A binder for this site on the lysozyme inhibitor LprI-like N-terminal domain-containing protein from Rhodobacterales faced a mixed chemical problem. The largely helical surface set aliphatic and aromatic side chains right beside arginines and acids, so nonpolar groups had to be covered without stranding the charges next to them. All structures and outcomes described here came from computation, and none was measured in an experiment.

Target sequence: MKRLLAAMLCAFCVPSAVFSDPATECGGSSQVEIGACVAETLERVDLTVDIYLGFAMRAAEALDEITGRSSAVPALDAGQAAWSAYRDAHCDYVGATFGGGSGTAIGVDSCKIKLGRDRAEDLMRYAQ

Starting binder, a 63-residue minibinder: MTKEERLRVLLLKSEDIVQEFQKMFDELRAEGESDEAIEELDEEMDETMAELLVKIFAVLREQ

Structure prediction before any mutation:
Amino acid sequence: MKRLLAAMLCAFCVPSAVFSDPATECGGSSQVEIGACVAETLERVDLTVDIYLGFAMRAAEALDEITGRSSAVPALDAGQAAWSAYRDAHCDYVGATFGGGSGTAIGVDSCKIKLGRDRAEDLMRYAQ
Amino acid sequence: MTKEERLRVLLLKSEDIVQEFQKMFDELRAEGESDEAIEELDEEMDETMAELLVKIFAVLREQ
Repeated sequence: MKRLLAAMLCAFCVPSAVFSDPATECGGSSQVEIGACVAETLERVDLTVDIYLGFAMRAAEALDEITGRSSAVPALDAGQAAWSAYRDAHCDYVGATFGGGSGTAIGVDSCKIKLGRDRAEDLMRYAQ
Repeated sequence: MTKEERLRVLLLKSEDIVQEFQKMFDELRAEGESDEAIEELDEEMDETMAELLVKIFAVLREQ
């Protein structure tokens, strides 16, 4: 019992650094430095999402041509629009949880980075 | 590393590649380089990203 619990706790003790919070990833010593770093990171994430969307869209176009259907392209386009609207709305809520306090912009940008990275990974799956 | 962690590593490499190409685009534009030079750099970026996709697909196909 105690040895099994210890082994299970060790198996779950080490989160991967690749999923660290964006503000932590930036590691600056001031709010201004962290704010600039997360804003810059969000710009790269948005470009990365657009790149994988482009690959996924090319795959969707090829599929609709092969099948003779107009289904994959409009579904991907509508899904991306809905995702973008969801990210904006959810990260606005995350910003509101700061109650007007300092760090709101960092919180909003960090939220958008996390959701953008999740979306890029989803789009990778459809870029074949 | 887990499959998900390896995919995130490749995503983070994508972000690094994007940043490097952004710097090169900014340098070309600041120097007043031709539209042809910018188009050639864009093709290089697309090829680099396509090579990374090969590695991504290999991870996605794992059992």

The binder met the target with two helices. Each design was made from, and compared with, the parent sequence, meaning the best one found up to that point. Edits always refer to binder residues.

The first design was E15P/I56L. Binder E15 had formed a salt bridge with target R117 and rested on V45 and T48, while binder I56 lay against target Y52 and M124. The pair was predicted to diminish binding sharply, and no reliable complex emerged. Proline cannot form the salt bridge and lacks the backbone NH a helix needs, so it was the likelier culprit, although it was not tested alone.

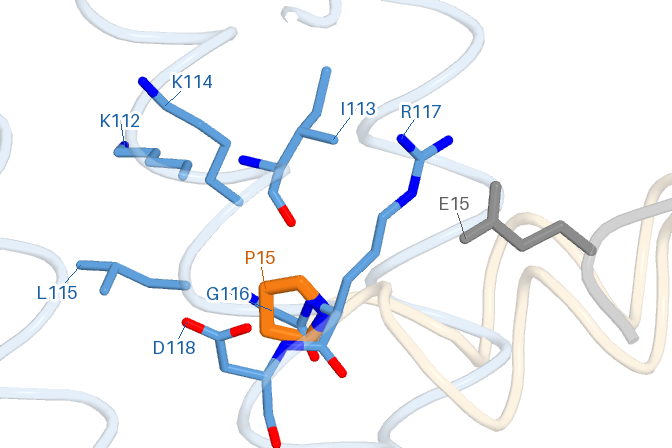
E15P near target residues K112 to D118, overlaid on the parent's pose, with the old side chain gray, the new one orange and the target's residues blue. Here and below, any dashes link polar atoms that lie close in one sampled model; a bond that most other predictions lack is treated as absent in the text.

In R8K/S14N, the outgoing arginine had paired with target D118 and E121 and leaned on target V18 and F19; the serine had hydrogen-bonded to target Y52. This was a much poorer predicted binder, with no dependable pose. Both edits look conservative, but lysine lacks arginine's broad, hydrogen-bonding guanidinium group, and asparagine places its polar atoms farther out than serine does. Either could have spoiled the fit.

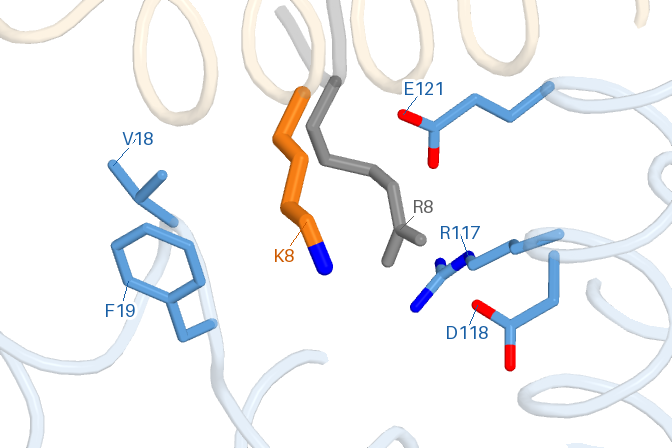
R8K beside target V18, F19, R117, D118 and E121.

E5K/L12I/F57L replaced a glutamate that touched target S16, V18 and F19, a leucine on target V18, and a phenylalanine on target A127 and Q128. Together the edits were expected to hurt badly. Binder K5 found no lasting partner, I12 reached target V18 and F19, and L57 kept only Q128. The salt bridge from binder D46 to target R58 also disappeared, so the damage may have been spread across both helices.

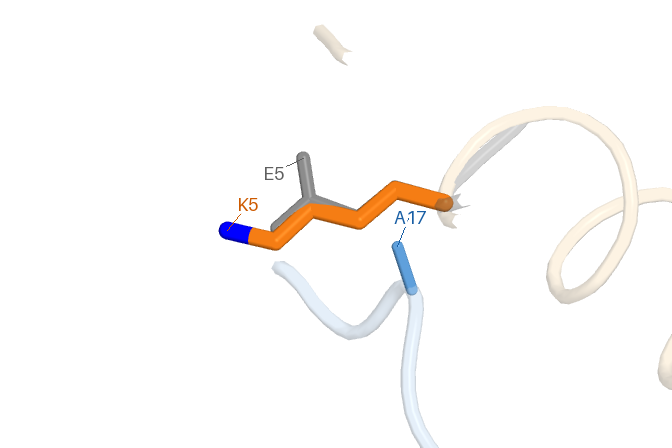
E5K near target A17, with the old binder overlaid on the new pose.

Next came L12N/A50M/F57L. Binder L12 and F57 had the contacts just described, and A50 only grazed target F55. Predicted binding fell steeply. The new methionine settled on target F55, but N12 made no stable contact, L57 lost A127, and binder R8 slipped off target V18. These small changes did not readily explain so large a drop.

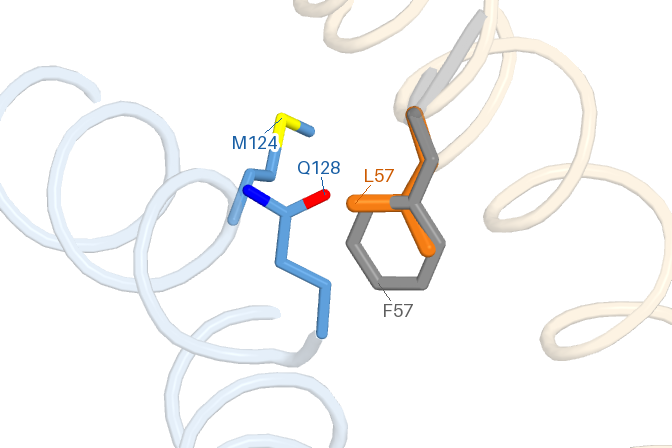
F57L with target M124 and Q128, the old binder overlaid on the new pose.

Q22L/L52V/I56V changed a glutamine lying on target L47, a leucine that scarcely reached target Y52, and the isoleucine on target Y52 and M124. The combination was predicted to boost binding, and it became the parent sequence. Binder L22 spread over target E43, R44 and L47, and binder V18 gained R44. V52 remained marginal, while V56 kept only M124. Leucine plausibly suited target L47 and the hydrocarbon stems of its charged neighbors better than an amide did, but the three edits shared the credit.

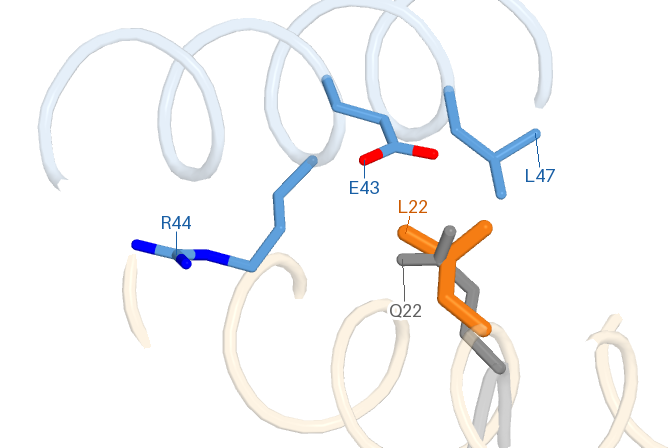
Q22L against target E43, R44 and L47.

On this new parent, L12F/M49A altered the leucine on target V18 and a methionine that spanned target I51, Y52 and F55. The result was a far poorer predicted binder that could not be placed with confidence. Alanine is too short to cover that hydrophobic patch, which suggested a gap in the middle of the interface. The design could not show what F12 did by itself.

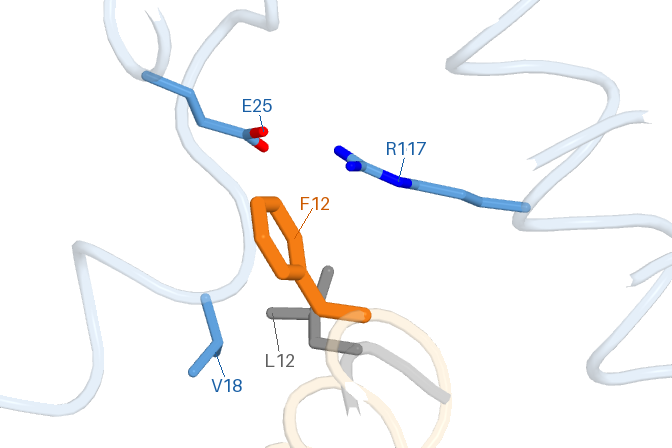
L12F near target V18, E25 and R117, overlaid on the parent's pose.

L22F/M49T took the leucine from target E43, R44 and L47 and the methionine from target I51, Y52 and F55. It was expected to hurt severely, and again no trustworthy pose was found. Threonine is short, polar and branched near the backbone, so it probably covered the patch little better than alanine. The ring at binder position 22 may have added crowding.

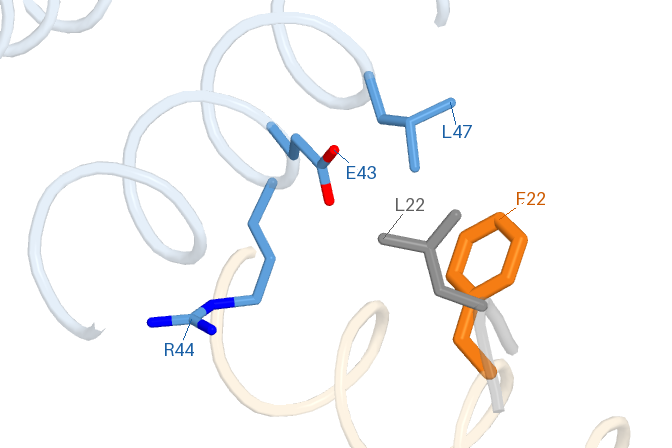
L22F beside target E43, R44 and L47.

R8L/S14P/L22D touched three places along the first helix: the arginine paired with target D118 and E121, the serine bonded to target Y52, and the leucine on target E43, R44 and L47. A large loss of binding was predicted, and the binder had no convincing placement. Each edit offered a possible cause, since leucine removed a charge partner, proline interrupted a helix, and aspartate brought an acid toward target E43 and L47.

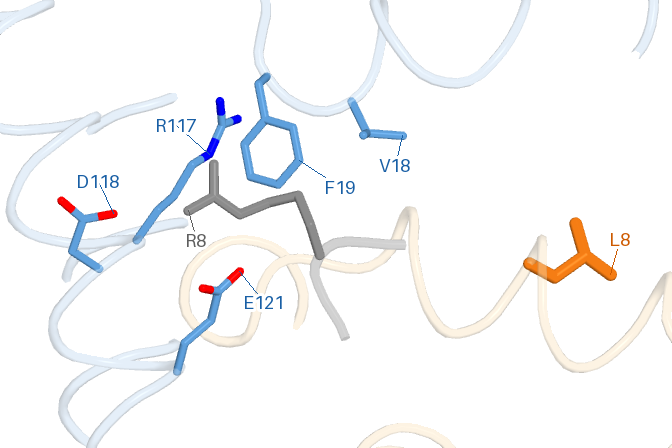
R8L near target V18, F19, R117, D118 and E121, overlaid on the parent's pose.

F57I/L60M dealt with the end of the second helix, where binder F57 lay on target A127 and Q128 and binder L60 on target R125. Predicted binding was essentially unchanged, and the parent was kept. I57 held only Q128, while M60 extended across M124, R125 and Q128. The methionine may have made up for the missing ring, or this edge may simply have been tolerant.

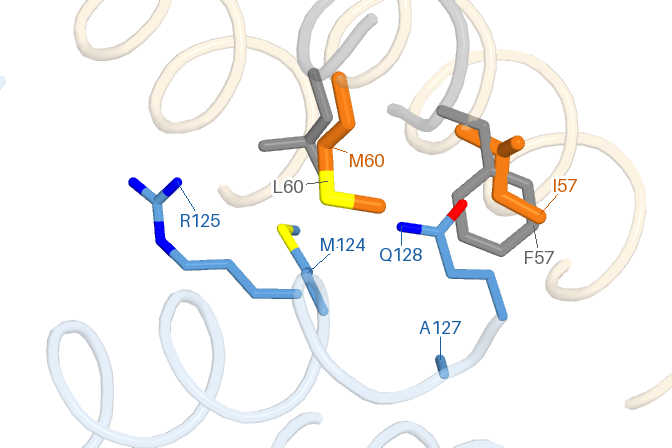
L60M and F57I with target M124, R125, A127 and Q128.

In V18E/F57S, the binder's valine had been resting on target R44 and L47, and its phenylalanine on target A127 and Q128. The edits were predicted to diminish binding greatly. Neither new side chain held a contact, the binder moved, and its R8, L11 and L12 each lost packing. Glutamate might seem a match for target R44, but a charge probably fitted poorly where valine had covered target L47.

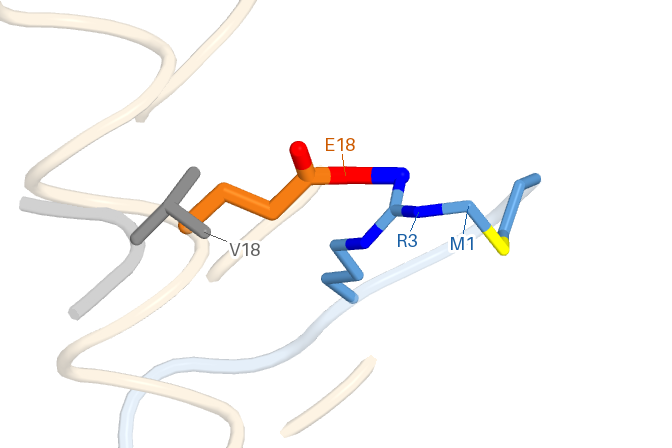
V18E near target M1 and R3, with the old binder overlaid on the new pose.

E15Q/F57L exchanged the glutamate that bridged to target R117 and touched V45, along with the phenylalanine on target A127 and Q128. This made a much poorer predicted binder. Q15 rested on target T48 without the salt bridge, L57 kept Q128, and binder R8 lost its pairing with target D118. Glutamine has nearly the shape of glutamate, which pointed to the charge as important, though F57L could also have contributed.

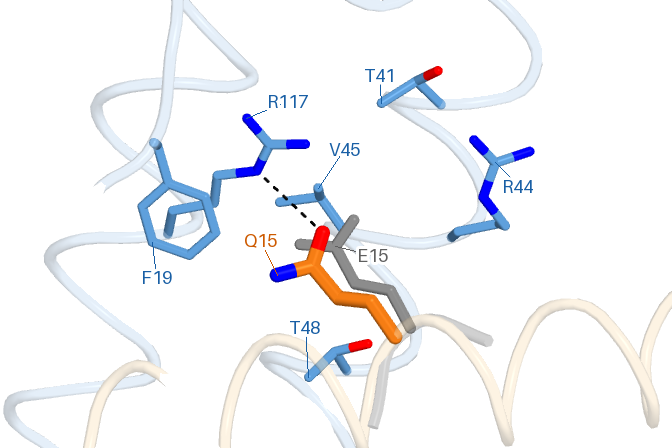
E15Q among target F19, T41, R44, V45, T48 and R117.

D46S/L53A/F57M lay wholly on the second helix. Binder D46 had paired with target R58, L53 had covered target Y52, F55 and A127, and F57 had met A127 and Q128. The set was expected to hurt. S46 and M57 only skimmed the target, and A53 retained just F55. Thinner hydrophobic packing and the lost salt bridge were both plausible causes.

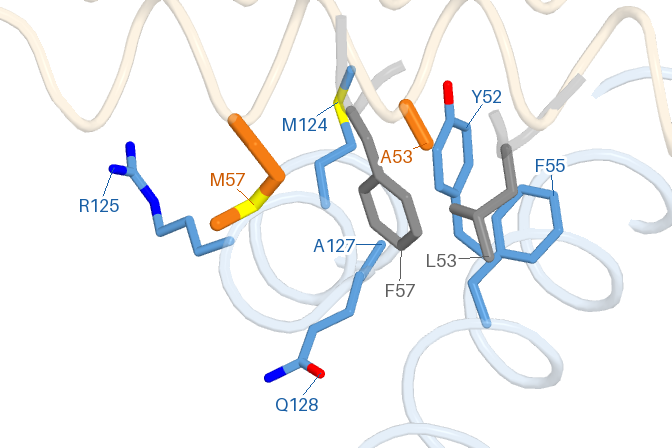
L53A and F57M with target Y52, F55, M124, R125, A127 and Q128.

R8K/E15Y/L60M replaced the binder's partners for target D118 and E121 and for target R117, plus the leucine on target R125. Predicted binding dropped a long way. In a shifted pose, K8 paired with E121 but not D118, and M60 stayed on R125. Y15 lay against target F19, T48 and R117 and made a backbone hydrogen bond involving Y52. The added aromatic packing apparently could not replace the lost charge pairing.

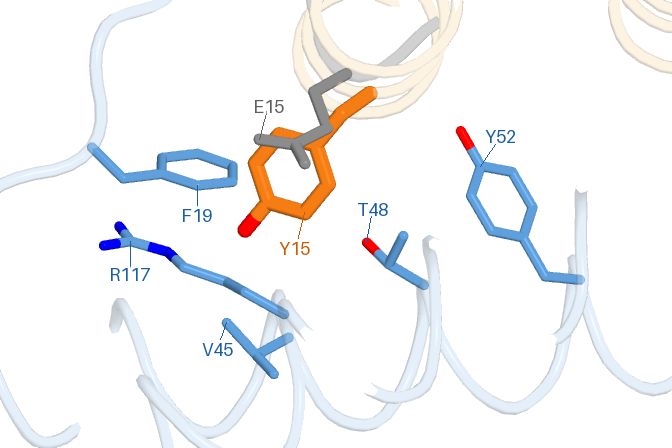
E15Y with target F19, V45, T48, Y52 and R117, the old binder overlaid on the new pose.

E5Y/R8F put rings in place of a glutamate lying on target P15, V18 and F19 and the arginine that linked that patch to target D118 and E121. It was predicted to diminish binding heavily. The binder shifted, with Y5 only brushing target A17 and F8 hardly reaching F19, R117 and E121. Although nonpolar residues were nearby, the rings seemed unable to use them, and neither could pair with the acids.

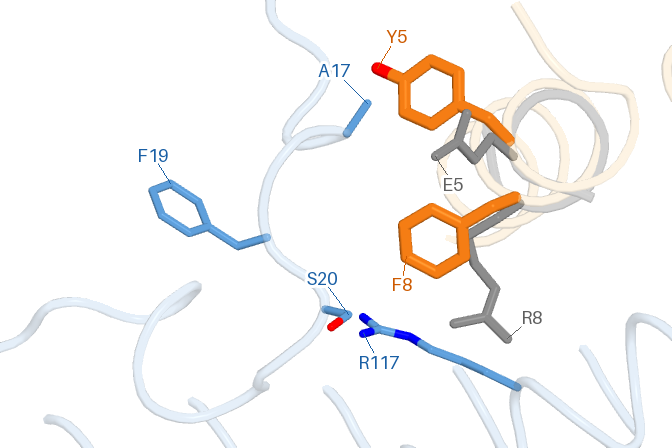
R8F and E5Y near target A17, F19, S20 and R117, with the old binder overlaid on the new pose.

L12D/M49L/F57Q changed three hydrophobic residues, which had touched target V18, the I51, Y52 and F55 patch, and A127 and Q128, respectively. The design was expected neither to help nor to hurt, so the parent stayed. L49 covered the same patch as methionine, D12 had no steady partner, and Q57 made only glancing contact. Binder E15 gained a salt bridge to target R44. Position 49 thus seemed to need hydrophobic bulk, whereas 12 and 57 could accept polar residues in this combination.

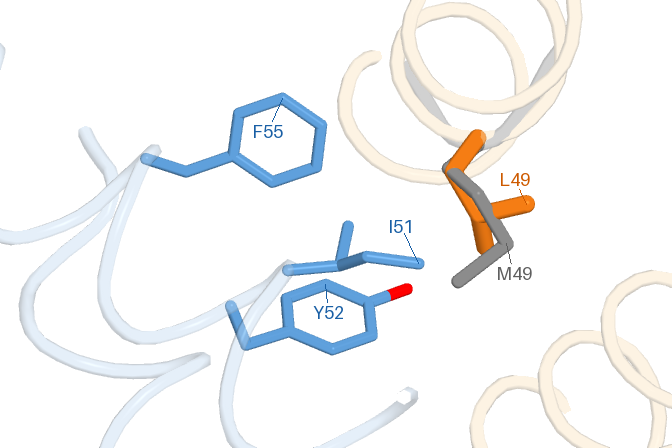
M49L against target I51, Y52 and F55.

For V9M/L53I, the valine had been at the very edge of target V18, and the leucine on target Y52, F55 and A127. The outcome was a poorer predicted binder. Both new residues kept the same neighbors, and binder E5 lost target F19, which left the decline largely unexplained. Isoleucine's branch close to the backbone may have suited the helix or the patch less well.

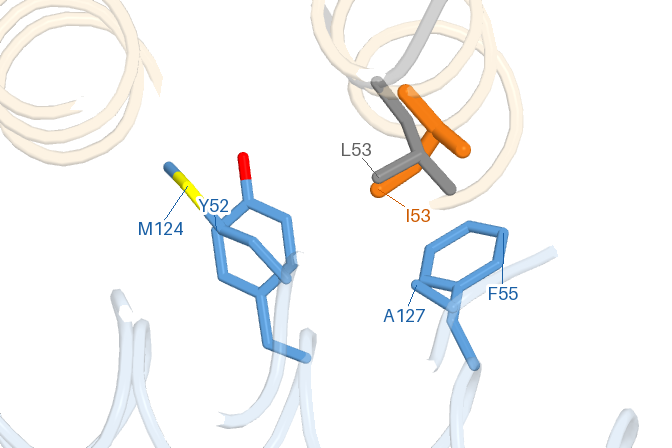
L53I with target Y52, F55, M124 and A127.

R8K/Q19I returned to the arginine on target V18, F19, D118 and E121, and also replaced a binder glutamine lying on target R44. The pair was expected to hurt a great deal. I19 still touched R44, and K8 kept target V18, F19 and E121, but the salt bridge to D118 was gone. As in the earlier lysine variants, a positive charge alone did not appear to reproduce arginine's ability to span the neighboring acids.

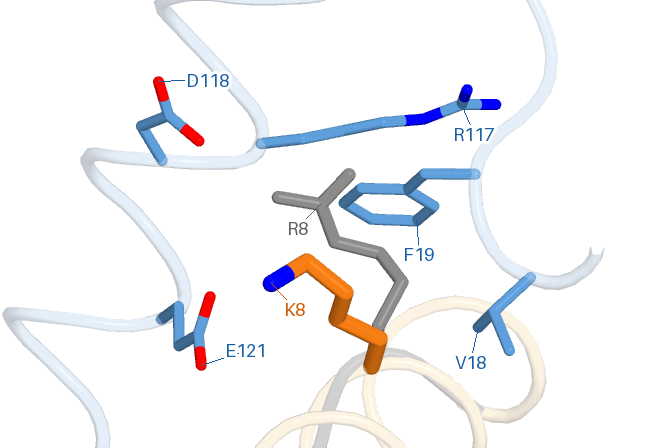
R8K with target V18, F19, R117, D118 and E121.

L7I/L12F edited a leucine that just skirted target E121, M124 and R125, and the leucine on target V18. This was a better predicted binder and took over as the parent sequence. I7 rested on target E121, while F12 stretched across target A17, V18 and R117, although binder E5, R8 and L11 each gave up some packing. The ring probably covered more of the nonpolar patch and the arginine's stem, but it was not separated from L7I. Its presence here also suggested that M49A had caused the earlier loss with L12F/M49A.

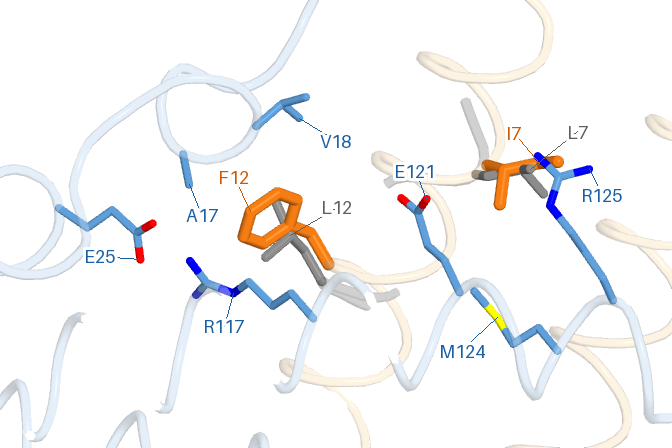
L12F and L7I with target A17, V18, E25, R117, E121, M124 and R125.

V9I/A50V enlarged two small residues, which in this parent touched target P15 and F55, respectively. The edits were predicted to diminish binding and were not kept. I9 left P15 and came only marginally near target V18, V50 stayed on F55, and binder M49 traded target T48 for F55. The extra bulk may have nudged the packing without filling any useful space.

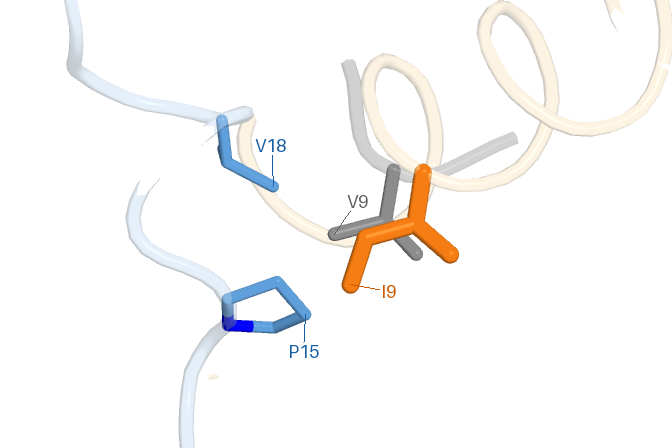
V9I near target P15 and V18.

The best design overall therefore carried L7I/L12F/Q22L/L52V/I56V. It was a better predicted binder than the start, and its interface was modelled with confidence.

Final sequence: MTKEERIRVLLFKSEDIVQEFLKMFDELRAEGESDEAIEELDEEMDETMAEVLVKVFAVLREQ

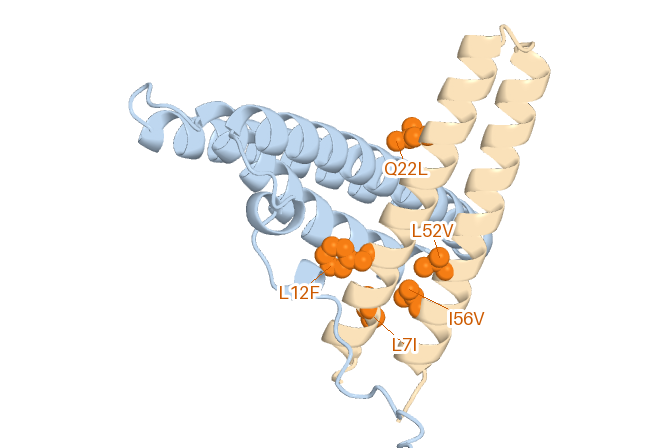
The whole final complex, with the target pale blue, the binder pale orange and the side chains that differ from the start as orange spheres.

For this target, the predictions favored precise polar partners on the binder's first helix: arginine at 8 for target D118 and E121, and glutamate at 15 for target R117. Every design that replaced either was a far poorer predicted binder, even with lysine or glutamine. Serine at 14 hydrogen-bonded to target Y52 and appeared worth keeping, though it was only ever changed together with R8.

Around these, the predictions favored fitted hydrophobic side chains. Methionine or leucine at binder position 49 and leucine at 53 covered the target's I51, Y52 and F55 patch, while valine at 18 and leucine at 22 covered target L47. Phenylalanine at 12, accompanied by isoleucine at 7, suited target A17, V18 and R117. Positions 57 and 60 allowed some variation, although every design with leucine at 57 fared badly.

The changes to avoid were proline within the first helix, short side chains at 49 or 53, acids at 18 or 22, lysine or tyrosine at 5, and extra bulk at 9 or 50. Because all edits were made in groups, these preferences were inferences, firmest where several designs agreed.